# Editing a minibinder against a Fusobacterium GIY-YIG protein

Our target was a GIY-YIG domain-containing protein from Fusobacterium, possibly just one domain of it.

Target sequence: MKYYVYFLRCEDDSIYIGISRNVEKRFQEHLEKKGAKYTKSHPVTKILFSMACESKSEALKLEYFFKSWTKKQKEKFLQKASEEWGRSLYQRKKWEAKEERKKYKKRIDRFSIL

The binding site was mostly helical, with an adjoining strand and loops. It offered hydrophobic side chains such as Phe49, Met51, Phe65, Trp69 and Phe77, alongside charged ones such as Glu54, Glu58 and Lys61.

Starting binder: QELLYEMRLSVAAYYFFRHVLEEEAGGDLSEEDRRAVEEFRRRLRRYLERVARENGFEIDFEGMTPIEMFLELARRLQ

This 78-residue minibinder met the site mainly through its first and third helices. Every edit was made to the binder, and each variant was compared with the parent sequence, meaning the best design up to that point. Nothing was tested at the bench: all structures and effects on binding came from a model's predictions.

## 1. His19Ile

We began in the first helix, where His19 lay against the target's Met51 and hydrogen-bonded to the backbone of its Ala52. With isoleucine there, the variant scored far below the parent sequence. The model could not place it with confidence, so we had no new contacts to read. Isoleucine cannot make that hydrogen bond, and its branched shape may also have fitted poorly beside the strand.

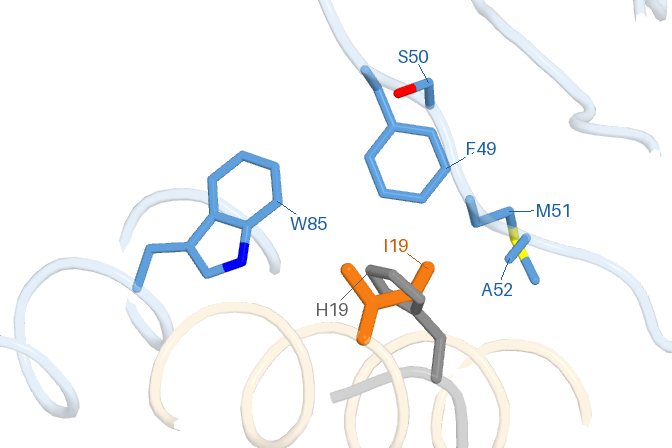
His19Ile near the target's Phe49, Met51 and Ala52, with the old side chain gray, the new one orange and target residues blue. Only one of the repeated predictions is pictured each time, with dashes for its possible hydrogen bonds; the text goes by what most predictions agree on, which may be fewer bonds.

## 2. Tyr5Asp

Near the start of the same helix, Tyr5 rested on the target's Gln73 and Lys76. When it became aspartate, the modelled interface improved greatly, and this variant became the parent sequence. Asp5 hydrogen-bonded to Gln73, while the binder's Leu9 picked up contact with Lys76. A small polar side chain probably suited this polar edge better than a bulky ring.

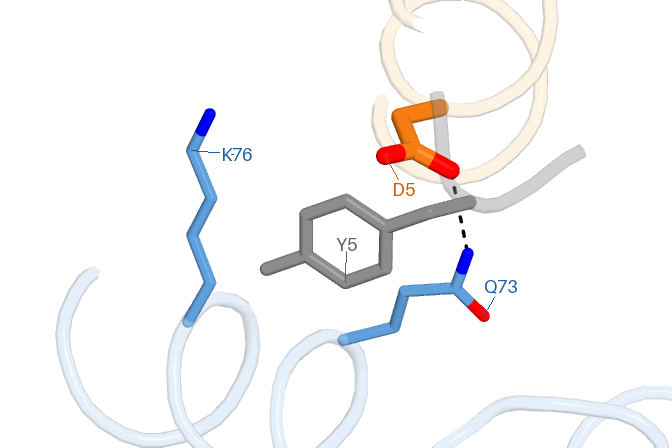
Tyr5Asp with the target's Gln73 and Lys76.

## 3. Asp5Asn, Leu21Ala and Glu24Gln

All three edits fell in the first helix. Asp5 held its hydrogen bond to the target's Gln73, Leu21 grazed the target's Arg107, and Glu24 formed a salt bridge with that arginine while touching Lys93. The variant came out behind in the prediction. Asn5 kept the hydrogen bond, but the binder shifted: Ala21 brushed the target's Leu89, Gln24 met its Tyr90, and the binder's Leu9 lost Trp69, Lys76 and Phe77. That lost packing may have mattered, though no single edit could be blamed.

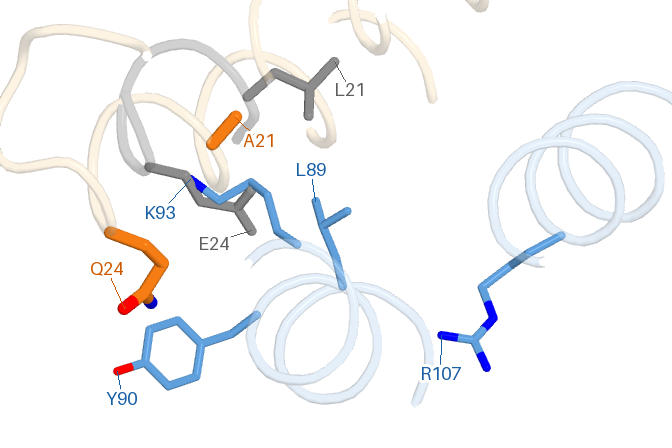
Glu24Gln and Leu21Ala with the target's Leu89, Tyr90, Lys93 and Arg107.

## 4. Leu9Ala, Phe16Tyr and Glu24Arg

Leu9 lay across the target's Trp69, Lys76, Phe77 and Lys80, and Phe16 sat among its Phe49, Ala81, Trp85, Gly86 and Phe111. Glu24 was still paired with the target's Arg107. With all three replaced, the modelled interface deteriorated. In the shifted pose, Ala9 made almost no contact, Tyr16 left Phe49 and hydrogen-bonded to the backbone of Ala81 and Trp85, and Arg24 approached the target's Arg92. Reduced packing and neighboring positive charges were both plausible costs.

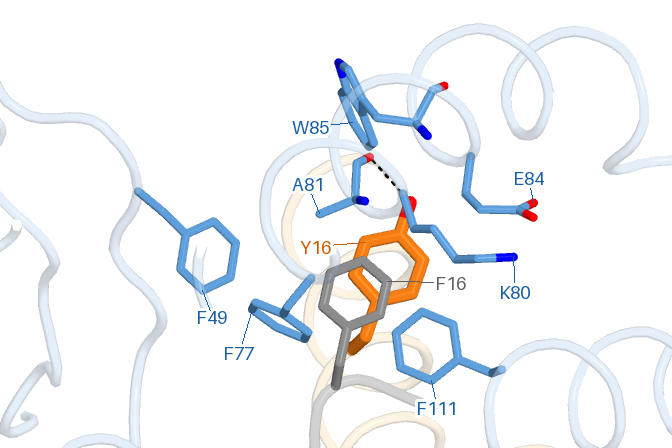
Phe16Tyr with target residues including Phe49, Phe77, Ala81 and Trp85.

## 5. Phe16Leu

Next, Phe16 alone was changed, in its hollow by the target's Phe49, Ala81 and Trp85. The leucine variant scored above the parent sequence and replaced it. Leu16 kept Phe49, Ala81 and Phe111 and also reached Phe77 and Lys80. The binder's His19 gained the target's Phe49 and its Glu23 gained Trp85, although Leu9 lost packing. A smaller, still hydrophobic side chain seemingly let the helix settle more comfortably.

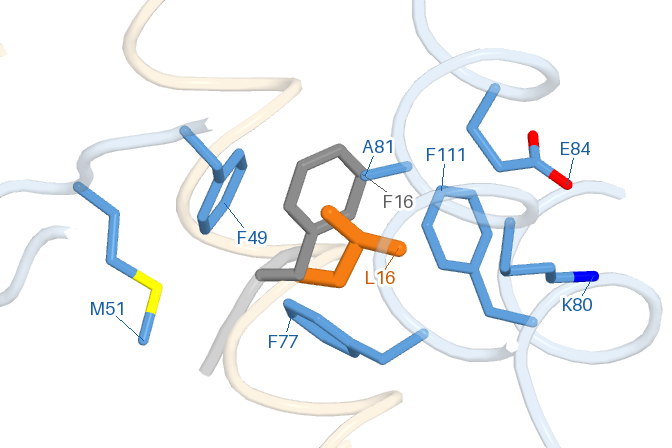
Phe16Leu with target residues including Phe49, Phe77, Lys80 and Ala81.

## 6. Arg8Lys, Leu9Glu and Glu24Ala

Arg8 lay along the target's Phe65 and Trp69, while Leu9 now only skimmed its Lys76. Glu24 hydrogen-bonded to the target's Ser88, touched Arg92 and paired with Arg107. This combination came out ahead in the prediction, and all three edits were carried forward. Lys8 preserved the aromatic contacts, Glu9 formed a salt bridge with Lys76, and Ala24 kept only faint contact. The binder's Ala12 also gained the target's Phe65. The helix may have seated better, but we could not apportion the credit.

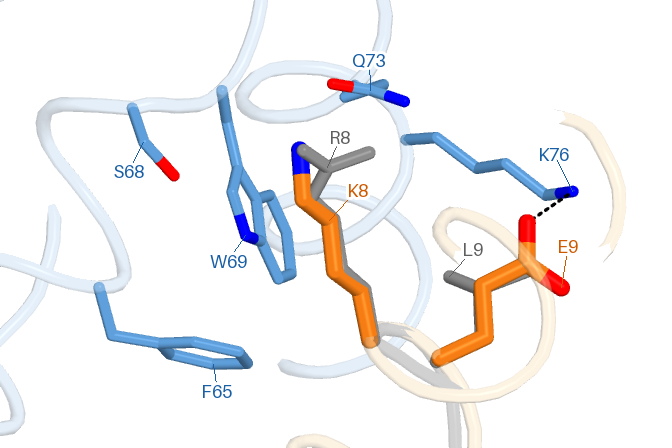
Arg8Lys and Leu9Glu with target residues including Phe65, Trp69 and Lys76.

## 7. Glu23Ile

Late in the first helix, Glu23 leaned on the target's Trp85. Isoleucine scored level with the parent sequence, which we retained. Ile23 touched the same tryptophan, suggesting that the contact needed some side-chain carbon and depended little on charge.

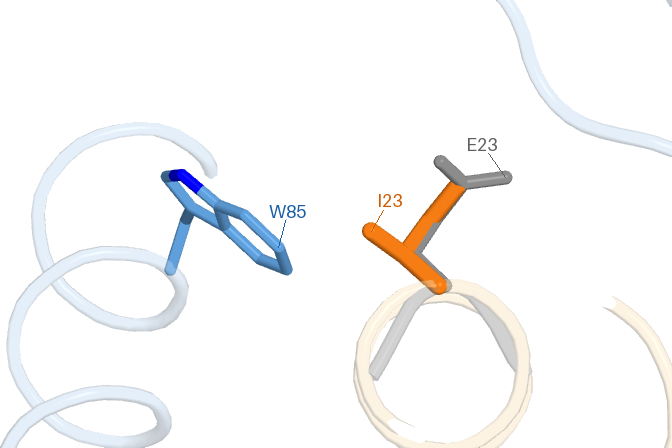
Glu23Ile with the target's Trp85, the old binder laid onto the new pose.

## 8. Ala12Leu, Leu16Met and His19Ser

These edits ran along the first helix's contact face. Ala12 nestled against the target's Phe65, Trp69 and Phe77; Leu16 touched its Phe49, Phe77, Lys80, Ala81 and Glu84; and His19 met its Phe49 and Met51. The modelled interface deteriorated sharply. The binder moved, Leu12 traded Phe77 for Phe66, and neither Met16 nor Ser19 reached Phe49. The binder's Asp5 and Glu9 also lost their polar links. Extra bulk at position 12 might have displaced the helix, but the other edits could have contributed as much.

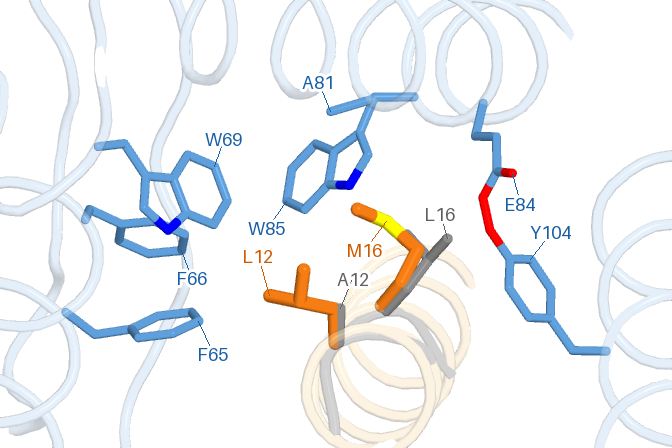
Leu16Met and Ala12Leu with target residues including Phe65, Trp69 and Ala81, the old binder laid onto the new pose.

## 9. Glu68Asp

Over in the third helix, Glu68 lay against the target's Lys61 and formed a salt bridge with it. Shortening it to aspartate left the modelled interface about as good as before, and the edit was not kept. Asp68 gave up the packing but retained the bridge, so either acid appeared adequate.

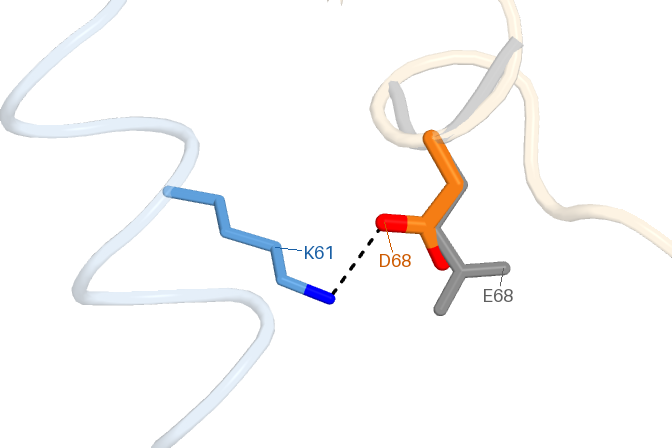
Glu68Asp with the target's Lys61, the old binder laid onto the new pose.

## 10. Arg18Glu, Glu68Gln and Phe70Trp

In the first helix, Arg18 formed salt bridges with the target's Glu54 and Glu58 and hydrogen-bonded to its Ala52 backbone. In the third, Glu68 paired with the target's Lys61 and Phe70 touched its Phe65. This variant scored below the parent sequence. Glu18 had no stable partner, Gln68 touched Lys61 without a salt bridge, and Trp70 spread across Tyr64 and Phe65. The binder's Arg41 took up Glu54, yet the lost charge pairs probably outweighed such gains. The edits' separate effects remained unresolved.

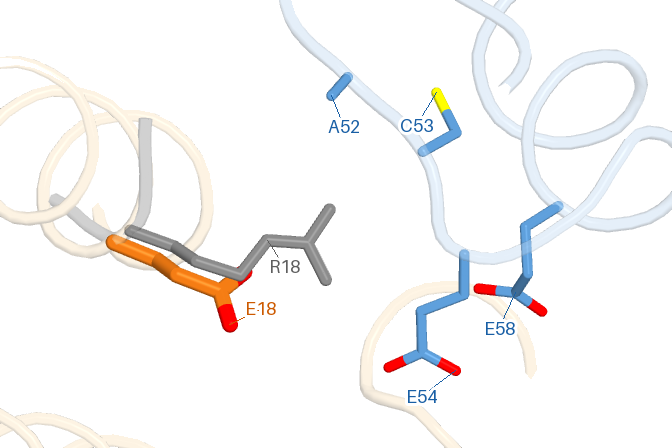
Arg18Glu with the target's Ala52, Cys53, Glu54 and Glu58.

## 11. Lys8Tyr

Lys8 stretched over the target's Phe65 and Trp69. Tyrosine in its place came out behind in the prediction. Tyr8 kept both contacts and added a hydrogen bond to the target's Ser68, so the contacts did not explain the result. Perhaps those rings preferred a flexible, positive neighbor such as lysine or arginine.

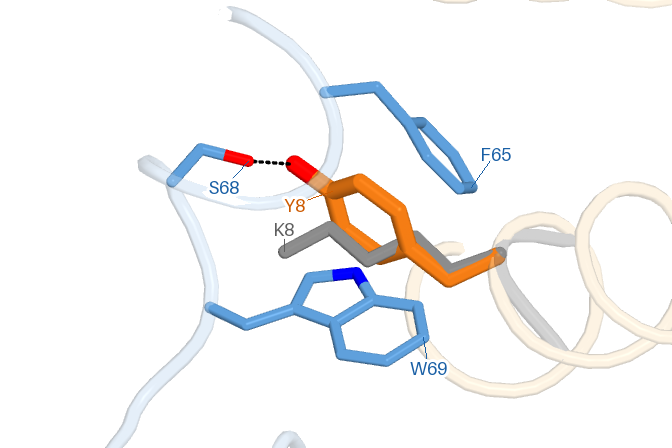
Lys8Tyr with the target's Phe65, Ser68 and Trp69, the old binder laid onto the new pose.

## 12. Glu9Lys

Here the edit reversed the charge of Glu9, the salt-bridge partner of the target's Lys76. The variant came out roughly even in the prediction, and the parent sequence stood. Lys9 found no lasting contact, while the binder's Tyr15 gained a hydrogen bond to the target's Glu58. The bridge thus looked dispensable, and an unlikely explanation for variant 6.

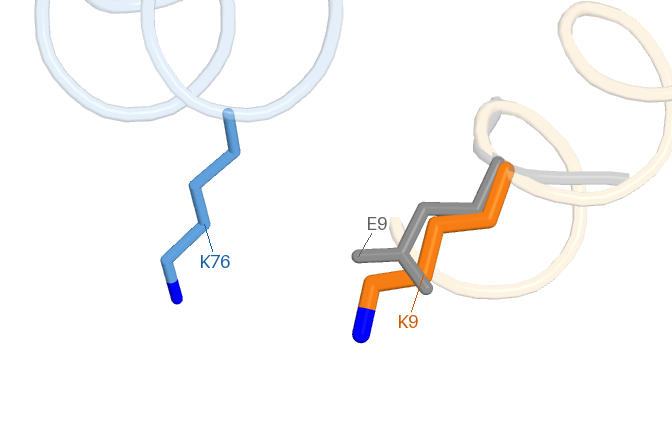
Glu9Lys with the target's Lys76.

## 13. Phe70Tyr

The third helix's Phe70 sat against the target's Phe65. Adding a hydroxyl made no appreciable difference to the modelled interface, so phenylalanine stayed. Tyr70 maintained the contact, although the binder's Ala12 lost its own with Phe65. Either ring seemed to serve.

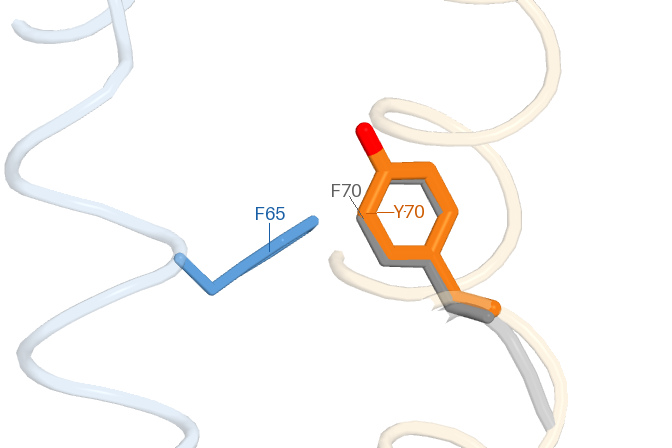
Phe70Tyr with the target's Phe65.

## 14. Leu16Gln

We returned to Leu16, lodged among the target's Phe49, Phe77, Lys80, Ala81 and Glu84. With glutamine, the variant fell far behind in the prediction. Gln16 retained only Phe77, touching it and hydrogen-bonding to its backbone. A polar amide was probably a poor substitute for leucine's hydrophobic packing, even with the new bond.

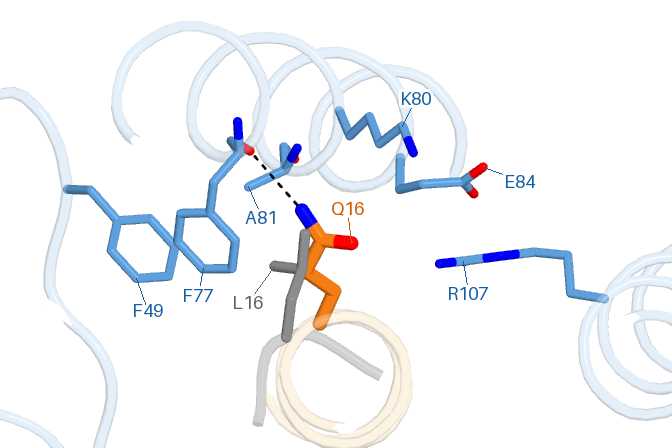
Leu16Gln with target residues including Phe49, Phe77, Lys80 and Ala81.

## 15. Leu16Trp, Arg18Asn and Glu23Lys

Leu16 filled that same hollow, Arg18 held the target's Ala52, Glu54 and Glu58, and Glu23 touched its Trp85. Together, the replacements scored far below the parent sequence. The pose changed, with Trp16 losing Phe77 and Lys80 and reaching the target's Tyr104. Asn18 made no persistent contact, while Lys23 stayed on Trp85. An oversized ring and the missing arginine were both reasonable suspects, though neither was isolated.

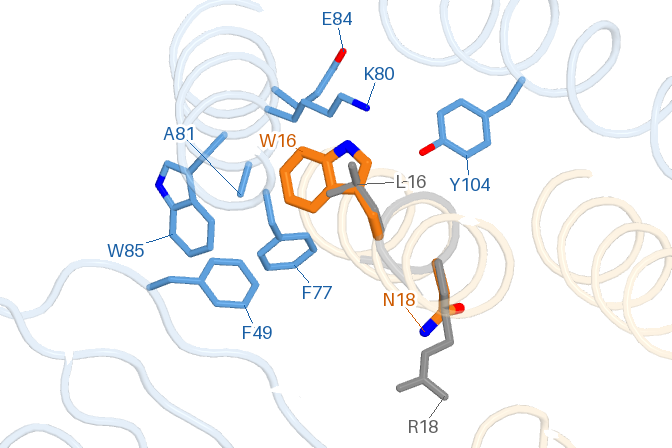
Leu16Trp and Arg18Asn with target residues including Phe49, Phe77 and Trp85, the old binder laid onto the new pose.

## 16. Ile67Val

From the third helix, Ile67 pressed against the target's Lys61, Leu62 and Phe65. Valine scored about the same as the parent sequence and was not adopted. Val67 reached the same residues, so a somewhat smaller branched hydrophobe apparently sufficed.

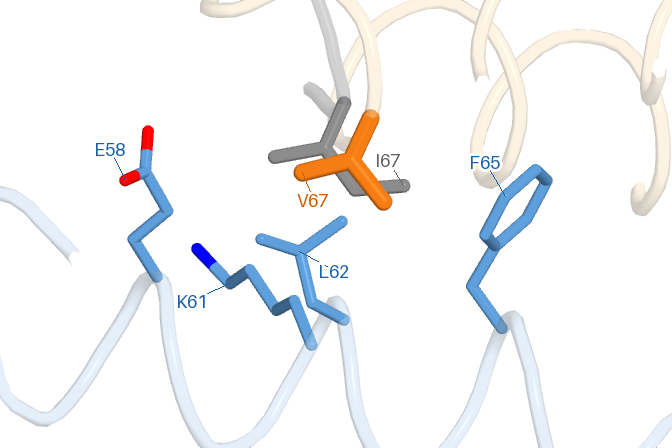
Ile67Val with the target's Glu58, Lys61, Leu62 and Phe65.

## 17. Val11Phe

Val11, in the first helix, also touched the target's Phe65. On its enlargement to phenylalanine, the modelled interface deteriorated markedly. Phe11 still met Phe65, but the binder's Ala12 lost that contact, and its Leu16 lost the target's Phe49 and Phe77. The larger ring likely kept its neighbors from seating properly.

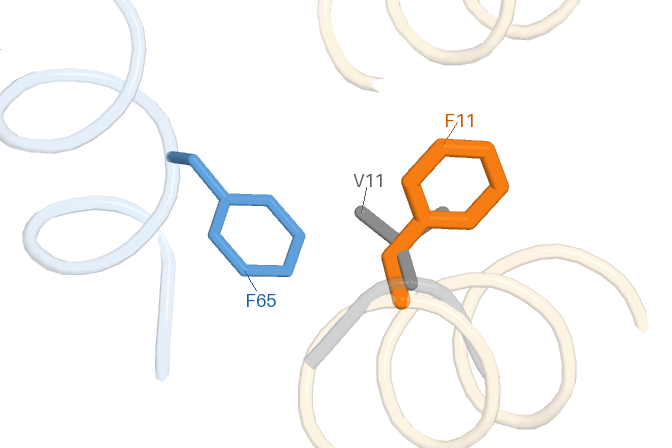
Val11Phe with the target's Phe65, the old binder laid onto the new pose.

## 18. Ala12Trp, Arg18Lys and Phe70Thr

Ala12 was tucked against the target's Phe65, Trp69 and Phe77, Arg18 linked its Ala52, Glu54 and Glu58, and Phe70 met its Phe65. The variant came out far behind in the prediction. Trp12 left Phe65 and extended to Lys80 and Phe111, while the binder's Leu16 lost Phe49 and Phe77. Lys18 kept only the Glu54 bridge, and Thr70 had no steady partner. Crowding at position 12 was plausible, but every edit had surrendered something.

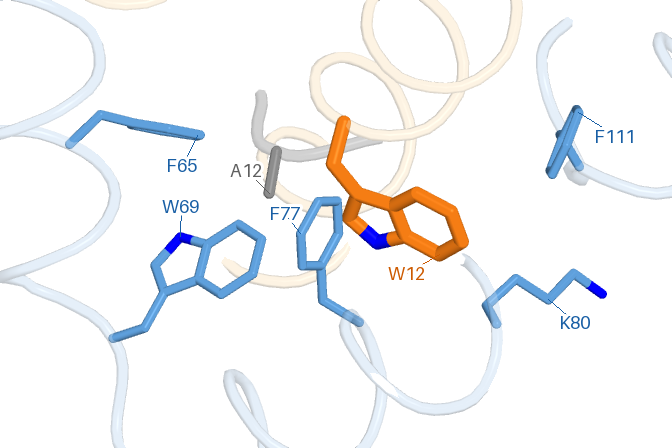
Ala12Trp with the target's Phe65, Trp69, Phe77, Lys80 and Phe111.

## What the predictions favored

The best design overall was variant 6, carrying Tyr5Asp, Arg8Lys, Leu9Glu, Phe16Leu and Glu24Ala. It scored far above the starting binder, and its interface was predicted with confidence.

Final binder: QELLDEMKESVAAYYLFRHVLEEAAGGDLSEEDRRAVEEFRRRLRRYLERVARENGFEIDFEGMTPIEMFLELARRLQ

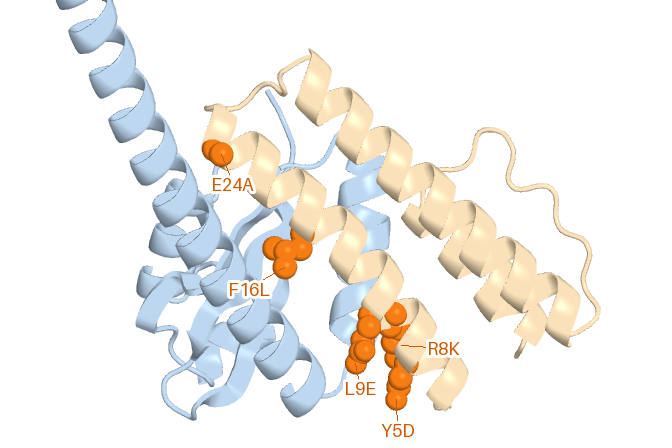
The final complex, with the target pale blue, the binder pale orange and side chains that differ from the start as orange spheres.

The predictions favored a closely seated first helix with modest hydrophobic side chains: valine at binder position 11, alanine at 12 and leucine at 16, facing the target's Phe49, Phe65, Trp69 and Phe77. Beside them, the binder's Tyr15, which was never edited, covered the target's Met51, Glu58 and Leu62.

Around that core, the model preferred aspartate at binder position 5 for the target's Gln73, lysine over tyrosine at 8, and histidine at 19 by the strand. Arginine at 18 complemented the target's Glu54 and Glu58, though it was only replaced alongside other edits. In the third helix, isoleucine or valine at 67 and phenylalanine or tyrosine at 70 served against the target's Phe65, with either acid at 68 for its Lys61. Binder positions 9 and 23 appeared tolerant.

The predictions argued most clearly against a bulky ring at binder position 11, a polar side chain at 16 and isoleucine at 19. On the weaker evidence of combined edits, they also discouraged enlarging position 12 or 16 and giving up Arg18.